# Nanobody variants against a bacterial heavy metal sensor kinase

Target, a bacterial heavy metal sensor signal transduction histidine kinase: MKELPIIWQRLVDSQGRTCNRCSTTYESLQEAVAKLEEALRPLDIEIKFETREIDRESFKADPSQSNRVWIADKPIEDWLGASIASSPCCSVCGDSECRTLELGSDVFEVIPPNLVIRAVLVAASQLIGSGRESSNSKPKSCSD

Starting nanobody, numbered sequentially along the chain: EVQLVESGGGLVQAGGSLRLSCVASGINISHNLVAWYRQPPGNERDWVATILDGRTYYADSVKGRFTVSRDNAKNTLYLQMNSLEPEDTATYYCWDLFYTIWGQGTLVTVSS

The two are predicted to dock like this:
Amino acid sequence: MKELPIIWQRLVDSQGRTCNRCSTTYESLQEAVAKLEEALRPLDIEIKFETREIDRESFKADPSQSNRVWIADKPIEDWLGASIASSPCCSVCGDSECRTLELGSDVFEVIPPNLVIRAVLVAASQLIGSGRESSNSKPKSCSD
Amino acid sequence: EVQLVESGGGLVQAGGSLRLSCVASGINISHNLVAWYRQPPGNERDWVATILDGRTYYADSVKGRFTVSRDNAKNTLYLQMNSLEPEDTATYYCWDLFYTIWGQGTLVTVSS
């Protein structure tokens, strides 16, 4: 069983609240993970989904650390060929710029489920490829 | 709209062959995970085969007998079934991960 870790990190205030774009991204991640677990289990891949929190001090130091996703130790934007930008956010985040994902001309404040799925499928394909044995080169597992 | 339509099922004697087709419309299958499942009468759906990024994967019960393939020009998934056994009797479904949709299924009956 090969493990494919997914880590999601977000700002959580002292009352345990997070912003709407983070909450909606979490829903996207839950939907995507459920679909991917069913599809990848026959391929001997197990999704390991973890969440992490940052506090307001850490957020003020680097707002781009909130609503950040890693798949197999690489940022989701790397798997997608996307880039990171920012847009104004409110409420829990205060007067800040919050992370957005840019892909082509599209800007996402919330990461939709199908982008999560696309990124994970690319990562899964590489995970299988890197663990692939040279079956044609093993001369004698079954004797002649 | 988004549809998967299976065809090619039928009645076949044990040891025979069939080729199933699944025509996709309204979706692009090239970067998707697409799969075949089957549901034997009175049982749950079982995984049969998957294509991911040009690689193919098979359940142990069908390895060496079934071959899954994809024709991107026709947006069609195939399942070539050889050396059929009565235990292969089932309704066969294609399935798409991105939209999480099933086709309507095509019945395969293998007589002894």

All structures and outcomes here were computed rather than measured, and real binding may differ.

## The binder loops along the target helices

Carrying R55S+L97Q+F98Q, the binder was predicted to be far weaker than the starting design. In CDR3, L97 had rested against target K35, A39, I117 and L121, and F98 against target N114, I117 and R118. In CDR2, R55 had sat near the like-charged target R132. The variant could not be placed reliably, possibly because two polar glutamines covered this largely nonpolar surface poorly.

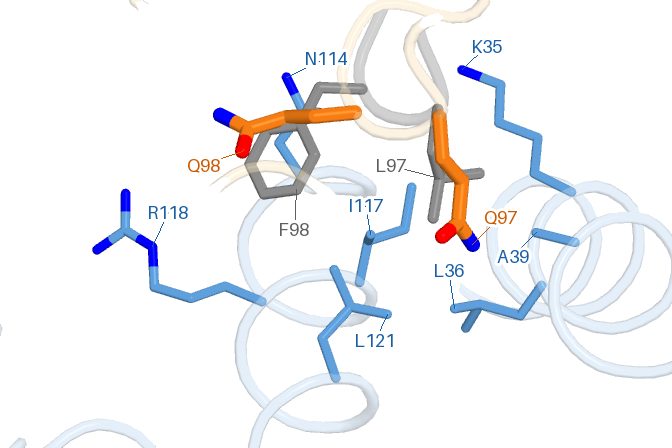
L97Q and F98Q are overlaid on the earlier pose near target K35, I117 and L121, with old side chains gray, new ones orange and target residues blue. Throughout, dashed lines are the polar contacts of just the one model drawn; the text follows the consensus of the predictions, so the two can differ.

Relative to the starting design, R55E+W95I+T100Y seemed in the prediction to strongly disfavor complex formation. Binder W95 had covered target A39, and binder T100 had hydrogen bonded to target K35. Glutamate at position 55 could in principle complement target R132, but no dependable pose emerged, and the three effects could not be separated.

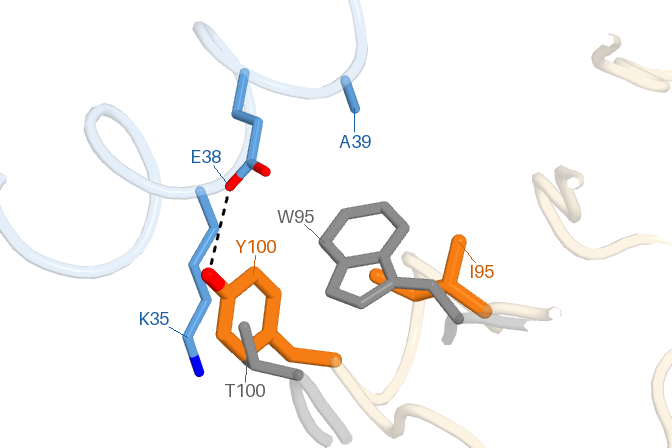
T100Y and W95I are shown beside target K35, E38 and A39.

The computed binding outcome for N32V+T50G+L52V, again compared with the start, was a large loss. Binder T50 and L52 had both contacted target L43, with L52 also reaching target L121, which binder N32 only grazed. Shrinking the two CDR2 side chains may have left these leucines poorly covered, although the new complex was too uncertain to show this.

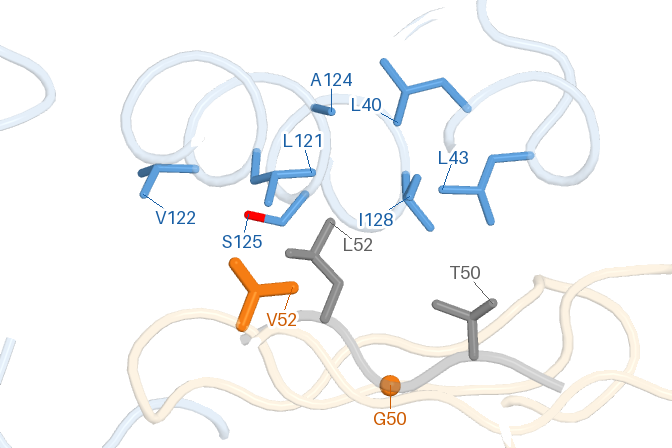
L52V and T50G are shown with target L43, L121 and S125.

## CDR2 near target I128 and R132

The R55Y+T100D variant, set against the start, was a stronger predicted binder and became the working design. Binder Y55 lay against target I128, replacing an arginine that probably repelled target R132. Binder D100 stayed against target K35 without the threonine's hydrogen bond, but offered an opposite charge. Either edit could have supplied the gain.

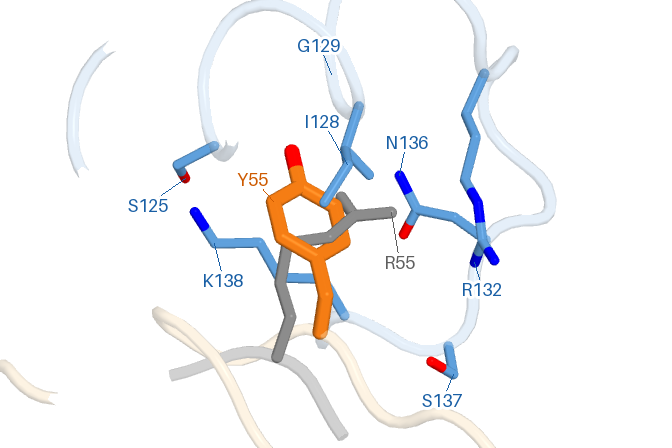
R55Y is shown among target I128, G129 and R132.

G54N+Y57T was expected to disfavor complex formation heavily compared with the working design. Binder Y57 had spanned target L43 and I128, whereas T57 contacted target P42 and L43 and hydrogen bonded to the P42 backbone. Binder N54 lost the glycine's marginal contact with target S137 and K138. The binder shifted, and its Y55 gained contact with target R132 and a hydrogen bond to the G129 backbone, which apparently did not compensate.

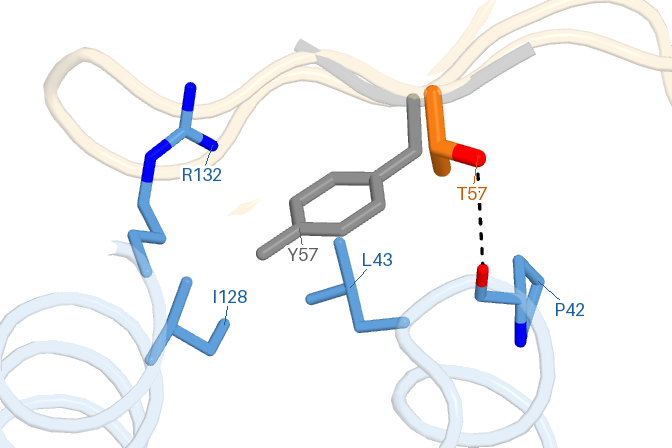
Y57T is shown with target P42, L43 and I128.

## The surface around target A39, L43 and R118

Carrying T56A+L97K, the binder was modelled as much weaker than the working design. Binder T56 had only brushed target S137, whereas L97 had sat among target K35, A39, I117 and L121. No reliable pose remained. The likelier cause was the lysine, which would bring positive charge into a nonpolar site beside target K35.

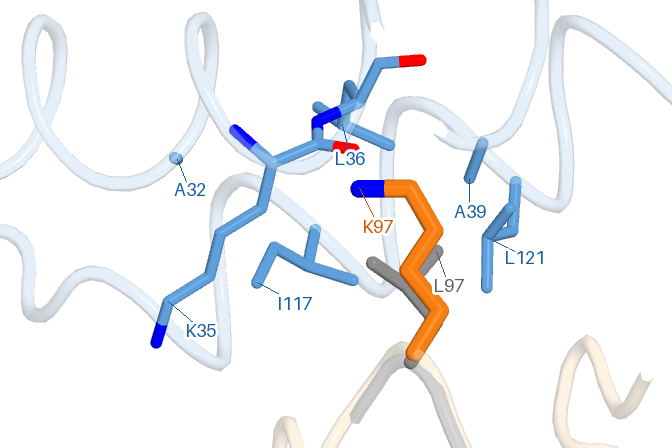
L97K is overlaid on the earlier pose among target K35, A39, I117 and L121.

Relative to the working design, N32D+F98Q was predicted to favor complex formation, and both edits were kept. Binder Q98 traded the phenylalanine's packing against target N114 and I117 for a hydrogen bond to the N114 backbone. Binder D32 lost the asparagine's faint contact with target L121 and had no stable partner, though its charge may have suited target R118. This tolerance of Q98 suggested that L97Q had been the more damaging glutamine in the first variant.

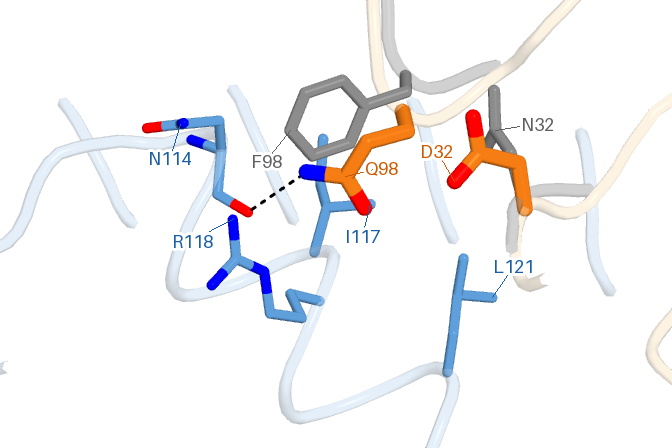
F98Q and N32D are shown near target N114, I117, R118 and L121.

The modelled binding outcome for Y57T+W95V, with the working design as the comparison, was a large loss. The edits removed the binder rings that had covered target L43 and I128 (Y57) and A39 (W95). The smaller replacements probably could not fill the same space, but no trustworthy pose was available to confirm it.

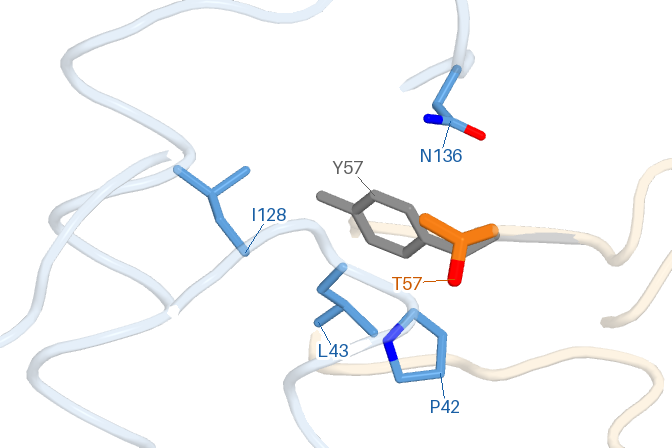
Y57T is overlaid on the earlier pose beside target P42, L43 and I128.

The V34L+G54E+Q98V variant, set against the working design, was a stronger predicted binder, and all three edits were carried forward. Binder V98 gave up the backbone hydrogen bond to nestle against target N114, I117 and R118, while neighboring Y99 gained a hydrogen bond to R118. Binder positions 34 and 54 made no persistent target contact before or after. The valine's compact nonpolar shape was therefore the most visible explanation, though it was not tested alone.

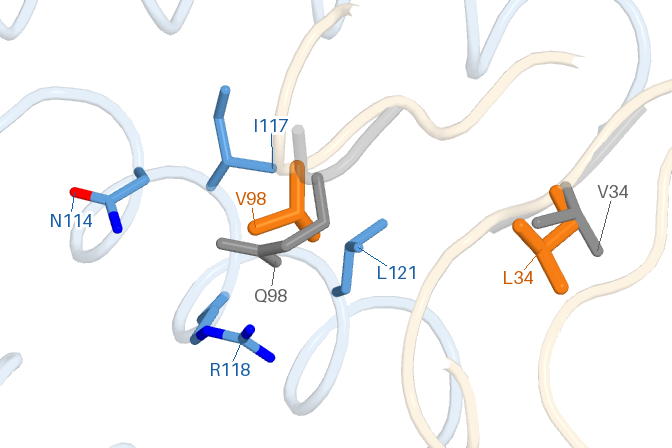
Q98V and V34L are shown with target N114, I117 and R118.

L33F+L97R was expected to disfavor complex formation severely relative to the updated working design. Both binder leucines had contacted target A39 and L121, and L97 also met K35 and I117. The complex became poorly defined, perhaps because phenylalanine crowded the shared patch or arginine introduced charge into it.

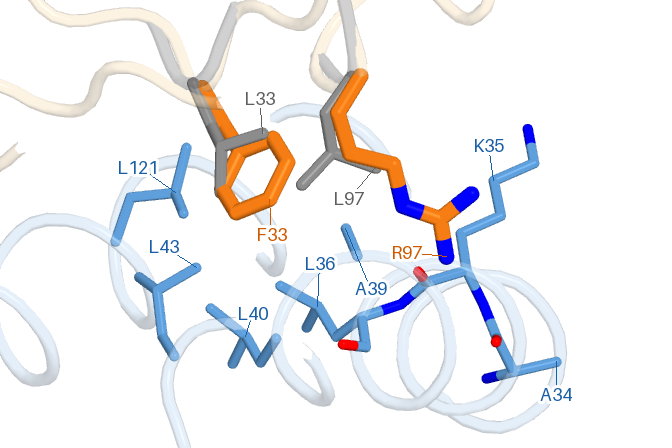
L97R and L33F are overlaid on the earlier pose near target K35, A39 and L121.

## The polar contacts of CDR2 and CDR3

Carrying Y55N+V98E, the binder was predicted to be weaker than the working design. Binder E98 kept the valine's contacts and added a hydrogen bond to target N114 and a salt bridge to R118, but binder D32 lost the bridge it had by then formed with that arginine. Binder Y55 had lain along target S125, I128 and R132 and bonded to the G129 backbone, whereas N55 only hydrogen bonded to R132. Binder L52 also lost contact with target S125. The new polar bonds apparently did not repay these losses.

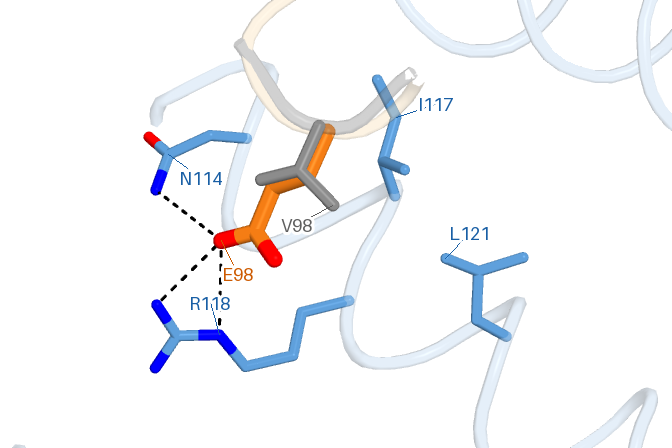
V98E is shown beside target N114, I117 and R118.

Relative to the working design, D53P+Y57A seemed in the model to greatly disfavor complex formation. Binder P53 lost the aspartate's hydrogen bond to target S125. Binder A57 scarcely reached target L43 and lacked the tyrosine's hydrogen bond to R132. The binder moved, separating its D32, L52 and Y55 from target R118, S125 and R132, respectively, which suggested that one or both replaced residues helped to position it.

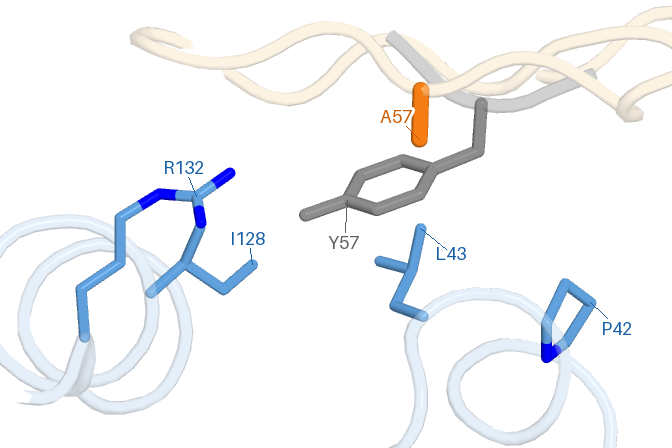
Y57A is shown with target L43, I128 and R132.

The computed binding outcome for W95F+L97N+Y99L, compared with the working design, was a steep loss. Within CDR3, the edits shrank the ring over target A39, put a polar group where leucine had met target I117 and L121, and removed the tyrosine bonded to target R118. Without a credible pose, the loss could not be assigned to one change.

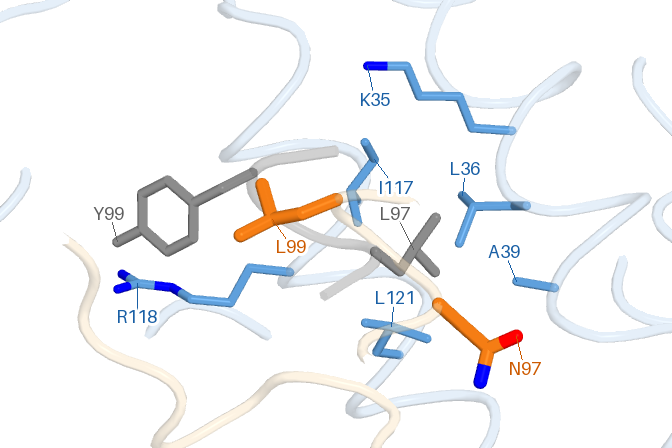
L97N and Y99L are overlaid on the earlier pose near target A39, I117, R118 and L121.

The D53P+D100S variant, set against the working design, was a far weaker predicted binder. Binder P53 again lost the hydrogen bond to target S125, and S100 only skimmed target K35, with which D100 had formed a salt bridge. As the pose shifted, binder Y55 lost its bond to target G129, and binder V98 and Y99 their interactions with target R118. Both D53P variants moved, so proline may have distorted CDR2.

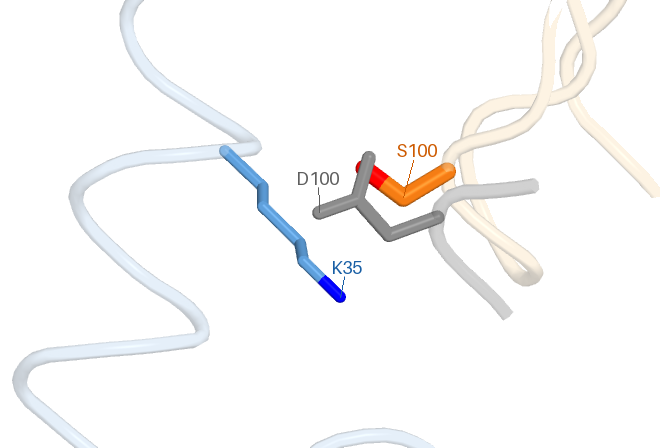
D100S is shown beside target K35.

## The surface around target L121

L52Y+D53N+L97Q was expected to disfavor complex formation sharply relative to the working design. Binder L52 had fitted against target L43, L121 and S125, next to the bond from D53 to S125. No convincing pose was found. Polarity at binder position 97 was again a plausible cause, though the bulkier Y52 or uncharged N53 may have contributed.

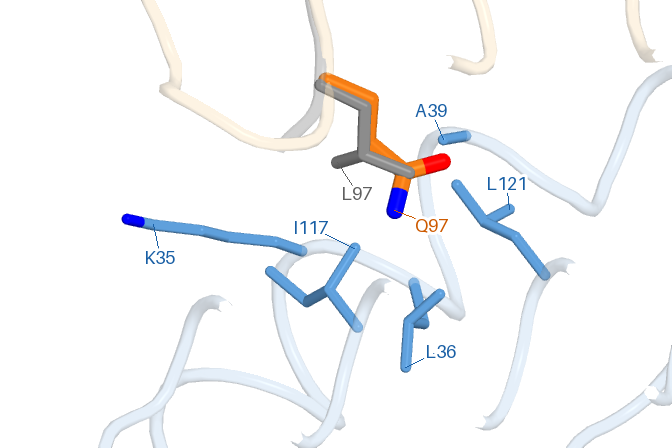
L97Q is overlaid on the earlier pose among target K35, A39, I117 and L121.

Carrying Y57R+L97E+V98L, the binder was modelled as far weaker than the working design. Charged residues replaced binder Y57 on target L43 and binder L97 on target A39, I117 and L121, while position 98 grew beside target N114 and R118. The placement was again uncertain. Any attraction between binder E97 and target K35 was presumably outweighed by the cost of burying charge.

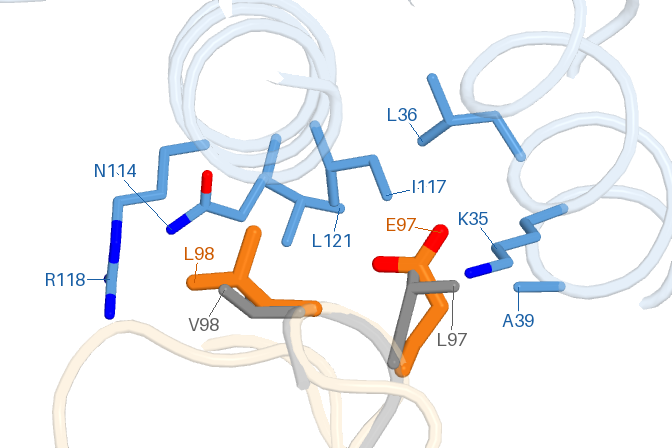
L97E and V98L are overlaid on the earlier pose near target K35, I117, R118 and L121.

## The whole interface

The best design carried N32D+V34L+G54E+R55Y+F98V+T100D and was predicted to bind far better than the start.

Final sequence: EVQLVESGGGLVQAGGSLRLSCVASGINISHDLLAWYRQPPGNERDWVATILDEYTYYADSVKGRFTVSRDNAKNTLYLQMNSLEPEDTATYYCWDLVYDIWGQGTLVTVSS

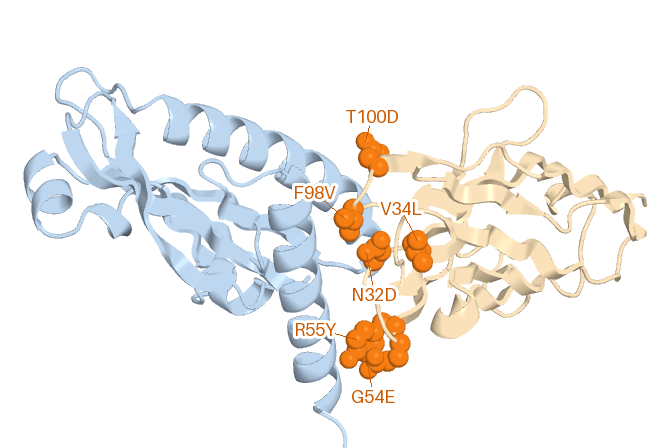
The final complex is shown with the target pale blue, the binder pale orange and the side chains that differ from the start as orange spheres.

The predictions favored a nonpolar center, with binder L33, L52, W95 and L97 covering target A39, L43, I117 and L121, and binder W47, T50 and Y57 lying along target P42 and L43. At the flanks, they favored a tyrosine at binder position 55 against target I128 and R132, and a compact valine at position 98 against target I117. Complementary polar groups completed the interface: binder D32 and Y99 with target R118, binder D53 with target S125, and binder D100 with target K35.

The predictions argued against polar or charged residues at binder position 97, loss of the large rings at 57 and 95, proline at 53, and a positive charge at 55. Because every variant combined edits, each of these preferences remained an inference.